# Substitutions in a minibinder against anaerobic ribonucleoside-triphosphate reductase-activating protein

The target was anaerobic ribonucleoside-triphosphate reductase-activating protein, or possibly one domain of it.

Target sequence: MRYHQYYPVDIVNGPGTRCTLFVSGCVHECPGCYNKSTWRLNSGQPFTKEMEDKIIADLNDTRIHRQGISLSGGDPLHPQNVPDILALVQRIHAECPGKDIWVWTGYRLDELNAAQMQVVNLINVLVDGKFVQDLKDPALIWRGSSNQVVHHLR

Its binding site lay mostly in loops and was addressed by a helical minibinder of 91 residues.

Starting binder sequence: GNSSKANNELLDMLMQIVRNEPDSYDEDEVLEKLMDLAEDVEVEIAEEIVQALERALKHYHFSKKRRKILKKLLKHLKKYIKRKRDEDDDQ

The site centered on two target stretches, Tyr7 through Thr17 and Thr62 through His65, which faced binder helices 1 and 3. Each variant was built on the baseline, the best design up to that point. All structures and binding effects were computed rather than measured, and may be mistaken.

## Asn7 to Lys and Leu11 to Ile

With Asn7 changed to Lys and Leu11 to Ile, the binder was predicted to grip the target far more loosely than the baseline did. On helix 1, Asn7 had hydrogen-bonded to the backbone of target Arg63, and Leu11 had rested against target Ile64. The variant could not be placed reliably, so its contacts offered no explanation.

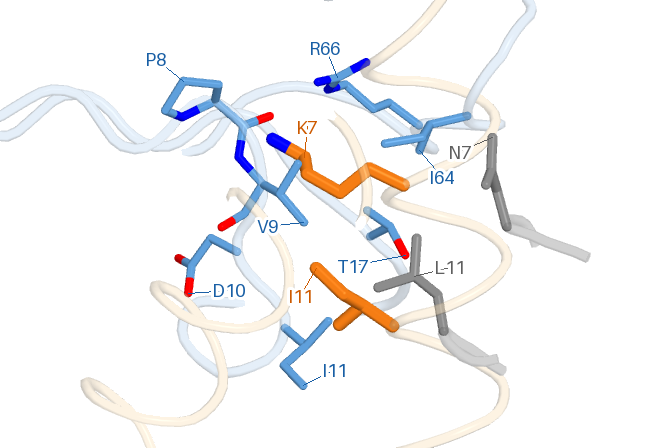
Leu11 to Ile and Asn7 to Lys are overlaid on the earlier pose near target Val9 and Ile64, with old side chains gray, new ones orange and target residues blue. The close-ups each come from a single predicted structure, whose polar contacts are dashed; the text counts only contacts that most of the models share.

## Glu48 to Ala and Ala56 to Phe

The variant with Glu48 to Ala and Ala56 to Phe was expected to bind less strongly. On helix 3, Glu48 had touched target Pro8 and Val9, whereas alanine reached only Val9. Phe56 turned a glancing contact with target Val12 into packing against Ile11 and Val12. Binder Gln51 and Arg55 gained contacts, but Arg55 lost its hydrogen bond to the target Val9 backbone. The losses may have outweighed the gains.

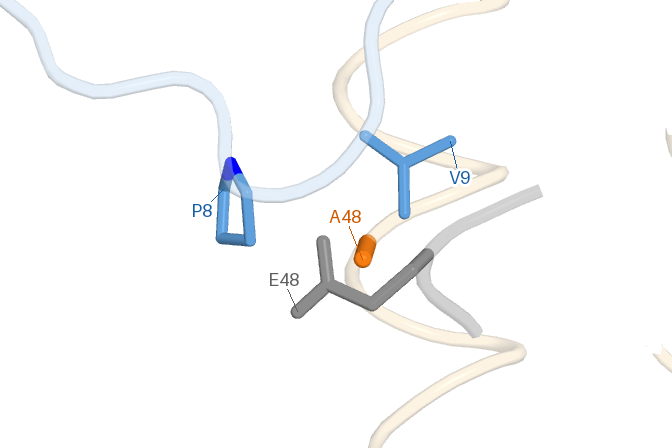
Glu48 to Ala is shown beside target Pro8 and Val9.

## Asn8 to Thr and Leu14 to His

This variant carried Asn8 to Thr and Leu14 to His; predicted affinity fell far below the baseline. On helix 1, Asn8 had fitted against target Ile64 and His65 and hydrogen-bonded to the His65 backbone, while Leu14 had only grazed target Ile11. No dependable pose emerged, leaving the cause uncertain.

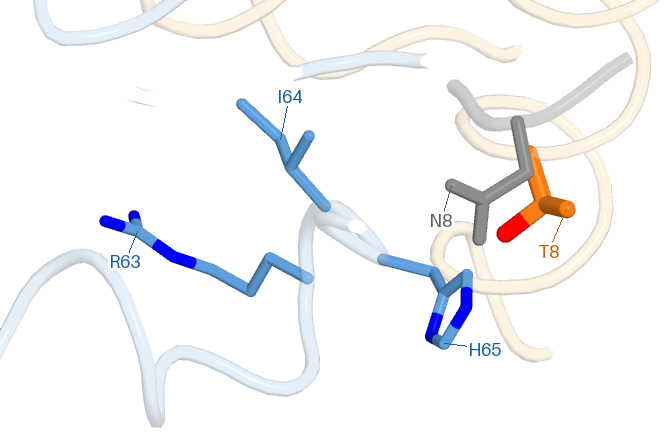
Asn8 to Thr is shown with target Arg63, Ile64 and His65.

## Asn8 to Gly and Glu42 to Lys

The model suggested that Asn8 to Gly with Glu42 to Lys left affinity much lower than before. Glycine removed the side chain beside target His65, and lysine reversed the charge of a loop residue that had formed a salt bridge with target Arg63. Either could have been costly, but the new complex was too uncertain to interpret.

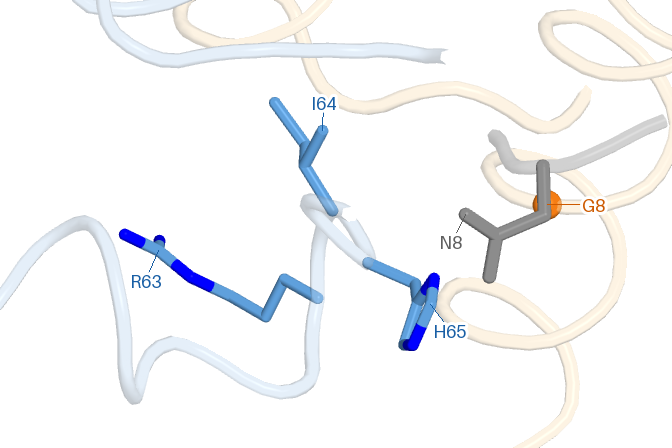
Asn8 to Gly is shown with target Arg63, Ile64 and His65.

## Asn8 to Asp and Leu11 to Met

Once Asn8 became Asp and Leu11 became Met, the modelled grip was looser than the baseline's. Asp8 kept the hydrogen bond to the target His65 backbone but lost asparagine's packing, and Met11 lay against target Thr17 instead of Ile64. Both positions thus let go of target Ile64, a loss that new contacts from binder Ser4 and Asn7 apparently did not repay.

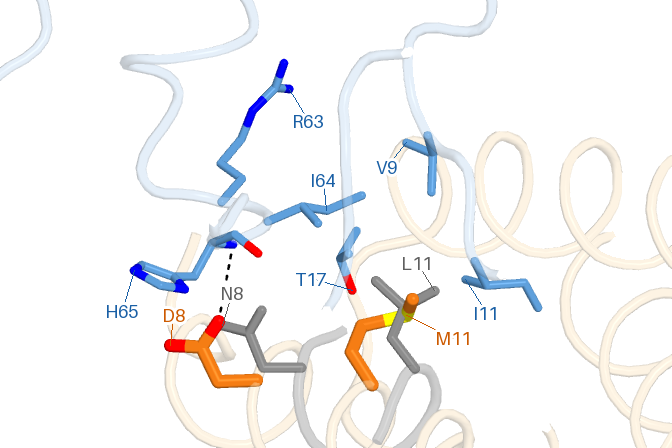
Leu11 to Met and Asn8 to Asp are shown near target Thr17, Ile64 and His65.

## Asn8 to Tyr and Met15 to Trp

The variant with Asn8 to Tyr and Met15 to Trp was predicted to bind much less strongly. Tyr8 still touched target His65 but lost the backbone hydrogen bond and the Ile64 contact. Met15 had covered target Ile11 and Gly16, whereas tryptophan met Pro15 and Gly16. Binder Arg19 also lost its hydrogen bond to target Gly14, suggesting that helix 1 accommodated the added bulk poorly.

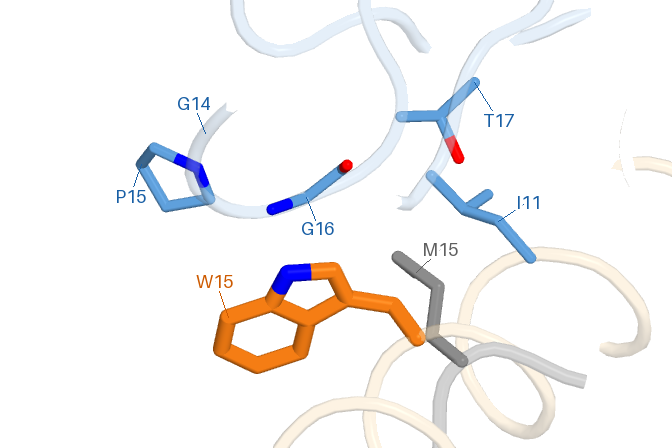
Met15 to Trp is shown with target Ile11, Pro15 and Gly16.

## Glu48 to Leu and His59 to Lys

Helix 3 received Glu48 to Leu and His59 to Lys; computed affinity increased relative to the baseline. Leu48 met the same target residues as glutamate, Pro8 and Val9, but its hydrocarbon side chain plausibly suited that nonpolar patch better. His59 had made no lasting contact, whereas Lys59 lay against target Val12 and hydrogen-bonded to its backbone. Their contributions could not be separated, and both entered the new baseline.

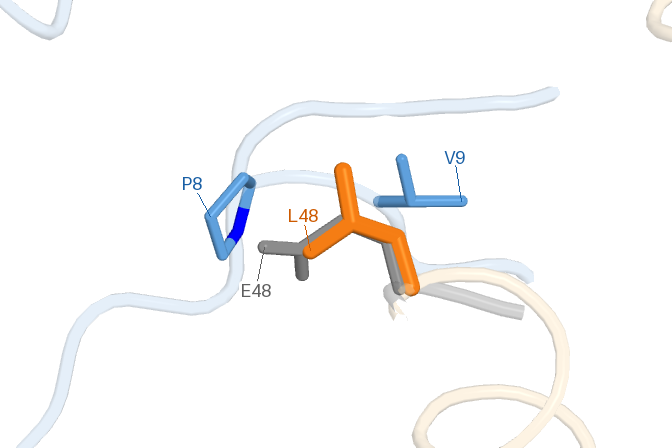
Glu48 to Leu is shown beside target Pro8 and Val9.

## Glu42 to Ala and Ile45 to Lys

According to the model, Glu42 to Ala with Ile45 to Lys left affinity far lower. Ala42 gave up the salt bridge to target Arg63. On helix 3, Lys45 retained isoleucine's contacts with target Arg63 and Ile64 and added a salt bridge to Asp61, but brought positive charge close to Arg63. That arginine lost a partner and gained a repelling neighbor, a likely reason for the drop.

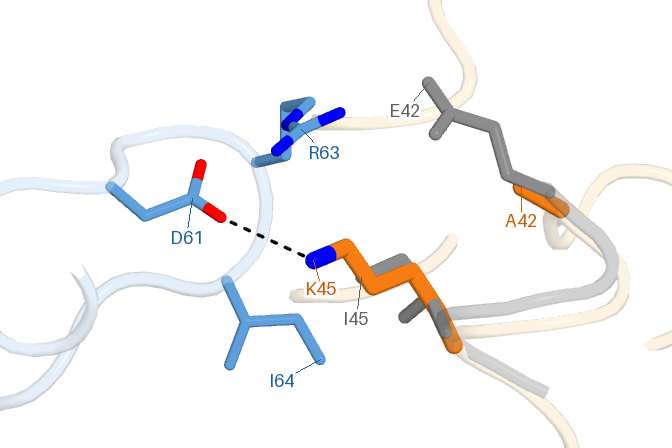
Ile45 to Lys and Glu42 to Ala are shown with target Asp61, Arg63 and Ile64.

## Asn8 to Gln and Leu48 to Asp

After Asn8 to Gln and Leu48 to Asp, the binder was expected to hold the target more loosely than the baseline did. The longer Gln8 preserved the hydrogen bond to target His65 but not the packing around it. Asp48 still touched target Pro8 and Val9, where a carboxylate presumably paid a price for shedding water. Binder Ser4 also lost contact with target Arg63, and binder Arg55 lost its hydrogen bond to target Val9 and salt bridge to Asp10.

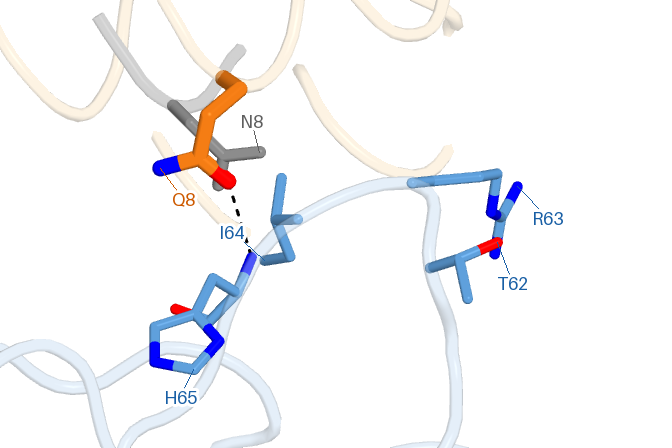
Asn8 to Gln is shown with target Thr62 through His65.

## Leu48 to Glu and Tyr60 to Gly

The variant combining Leu48 to Glu and Tyr60 to Gly was computed to bind less strongly. Glu48 kept leucine's contacts but returned a charge to target Pro8 and Val9. In the loop after helix 3, Tyr60 had leaned on target Val12 and hydrogen-bonded to its backbone, and glycine did neither. Both substitutions could have contributed.

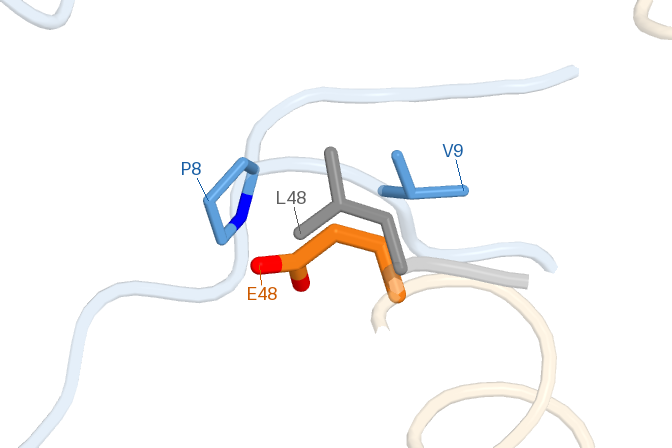
Leu48 to Glu is shown beside target Pro8 and Val9.

## Met15 to Ile and Gln51 to Asp

The binder took Met15 to Ile and Gln51 to Asp; predicted affinity rose above the baseline. Ile15 touched target Ile11 and Gly16 just as methionine had, and position 51 on helix 3 had no persistent target contact before or after. The contacts therefore did not explain the gain, although the less flexible isoleucine may have lost less freedom on binding. Both substitutions were carried forward.

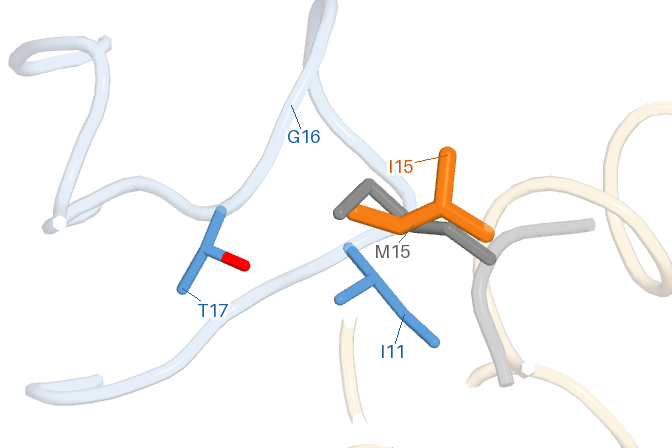
Met15 to Ile is shown with target Ile11, Gly16 and Thr17.

## Asn7 to Tyr and Arg55 to Phe

The model indicated that Asn7 to Tyr with Arg55 to Phe left affinity much lower than before. Binder Tyr7 rested against target Arg63 without asparagine's backbone hydrogen bond. Phe55 kept contact with target Tyr7 and added Val12 and Phe22, but could not reproduce arginine's hydrogen bond to Val9 or salt bridge to Asp10. Binder Asn8 and Lys59 also lost packing, despite some new contacts along helix 1. Aromatic surface seemed a poor exchange for these polar interactions.

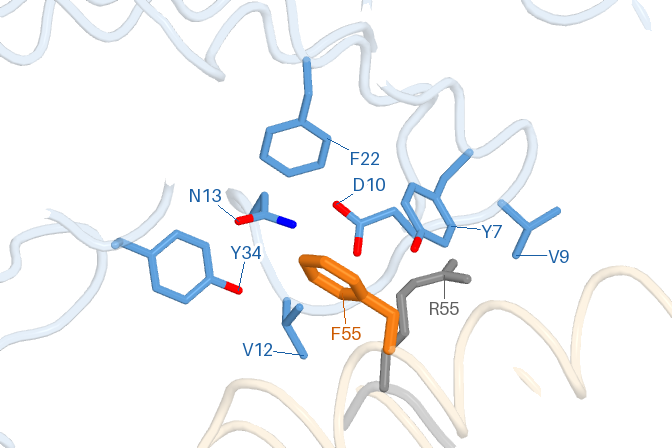
Arg55 to Phe is shown with target Tyr7, Val9, Asp10, Val12 and Phe22.

## Ser4 to Ala and Val30 to Leu

With Ser4 changed to Ala and Val30 to Leu, the binder was predicted to grip about as tightly as the baseline. Ala4 on helix 1 touched target Arg63 as serine had, suggesting that the hydroxyl was dispensable. Position 30 on helix 2 engaged the target in neither form. The baseline was retained.

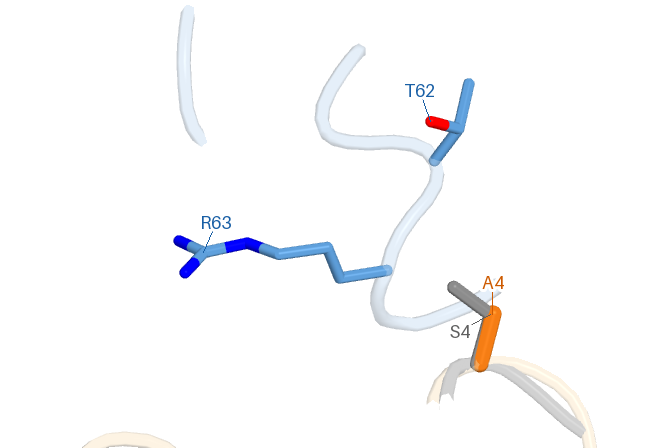
Ser4 to Ala is shown with target Thr62 and Arg63.

## Val50 to Ala and Lys58 to Arg

The variant with Val50 to Ala and Lys58 to Arg was expected to bind about as strongly as the baseline. Neither helix 3 position had a sustained target contact before or after, which probably accounted for the tolerance. Neither substitution was kept.

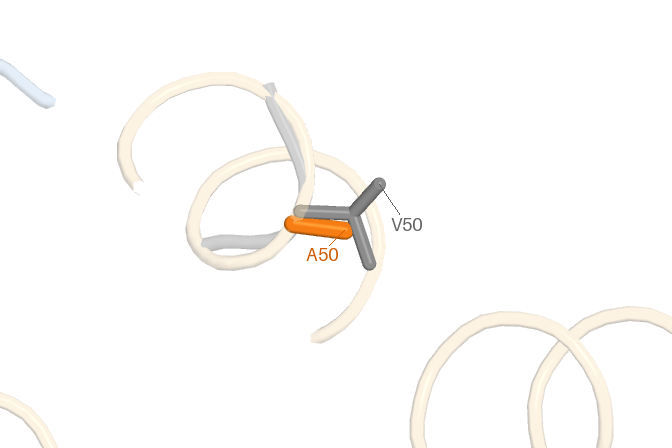
Val50 to Ala is shown with no target residue near enough to draw.

## Ser4 to Gly and Leu48 to Ala

This variant carried Ser4 to Gly and Leu48 to Ala; modelled affinity decreased relative to the baseline. Gly4 only brushed target Arg63, where serine had packed, and Ala48 kept target Val9 but lost Pro8. Reduced packing at either position may have been responsible, and glycine also tends to destabilize helices.

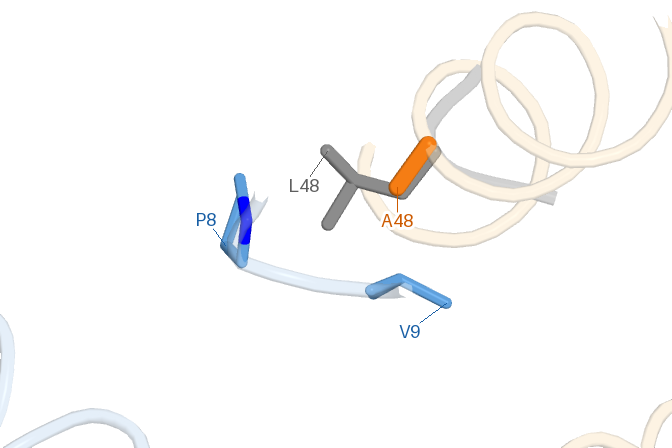
Leu48 to Ala is shown beside target Pro8 and Val9.

## The resulting design and the target's preferences

The best design combined Met15 to Ile, Glu48 to Leu, Gln51 to Asp and His59 to Lys. It was predicted to bind far better than the starting design, with a confidently modelled interface.

Final binder sequence: GNSSKANNELLDMLIQIVRNEPDSYDEDEVLEKLMDLAEDVEVEIAELIVDALERALKKYHFSKKRRKILKKLLKHLKKYIKRKRDEDDDQ

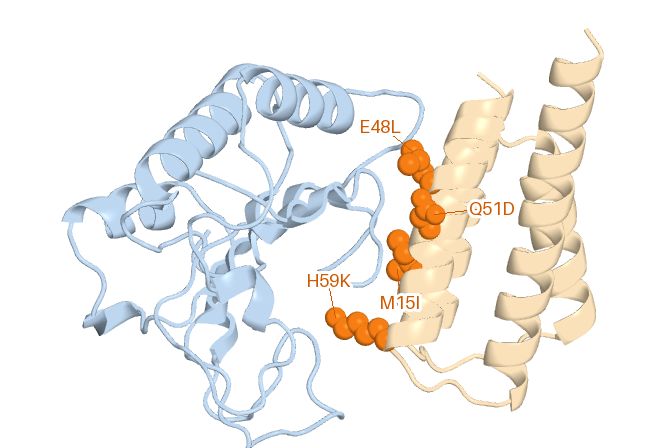
The whole final complex is shown with the target pale blue, the binder pale orange and side chains that differ from the start as orange spheres.

The predictions favored aliphatic side chains over the target's nonpolar residues: binder Leu11 and Ile45 on target Ile64, Ile15 on target Ile11 and Gly16, and Leu48 on target Pro8 and Val9. Around these, they favored polar side chains hydrogen-bonding to the target backbone: Asn7 at target Arg63, Asn8 at target His65, Arg55 at target Val9, and Lys59 and Tyr60 at target Val12. Opposite charges completed the interface, with binder Glu42 and Glu44 meeting target Arg63, and binder Arg55 meeting target Asp10.

Because substitutions came in pairs, these individual preferences remained inferences. Every variant that replaced binder Asn8 was predicted to bind more weakly. The predictions also argued against acidic or very small residues at binder position 48, positive charge beside target Arg63, and aromatic replacements that sacrificed hydrogen bonds to the target backbone.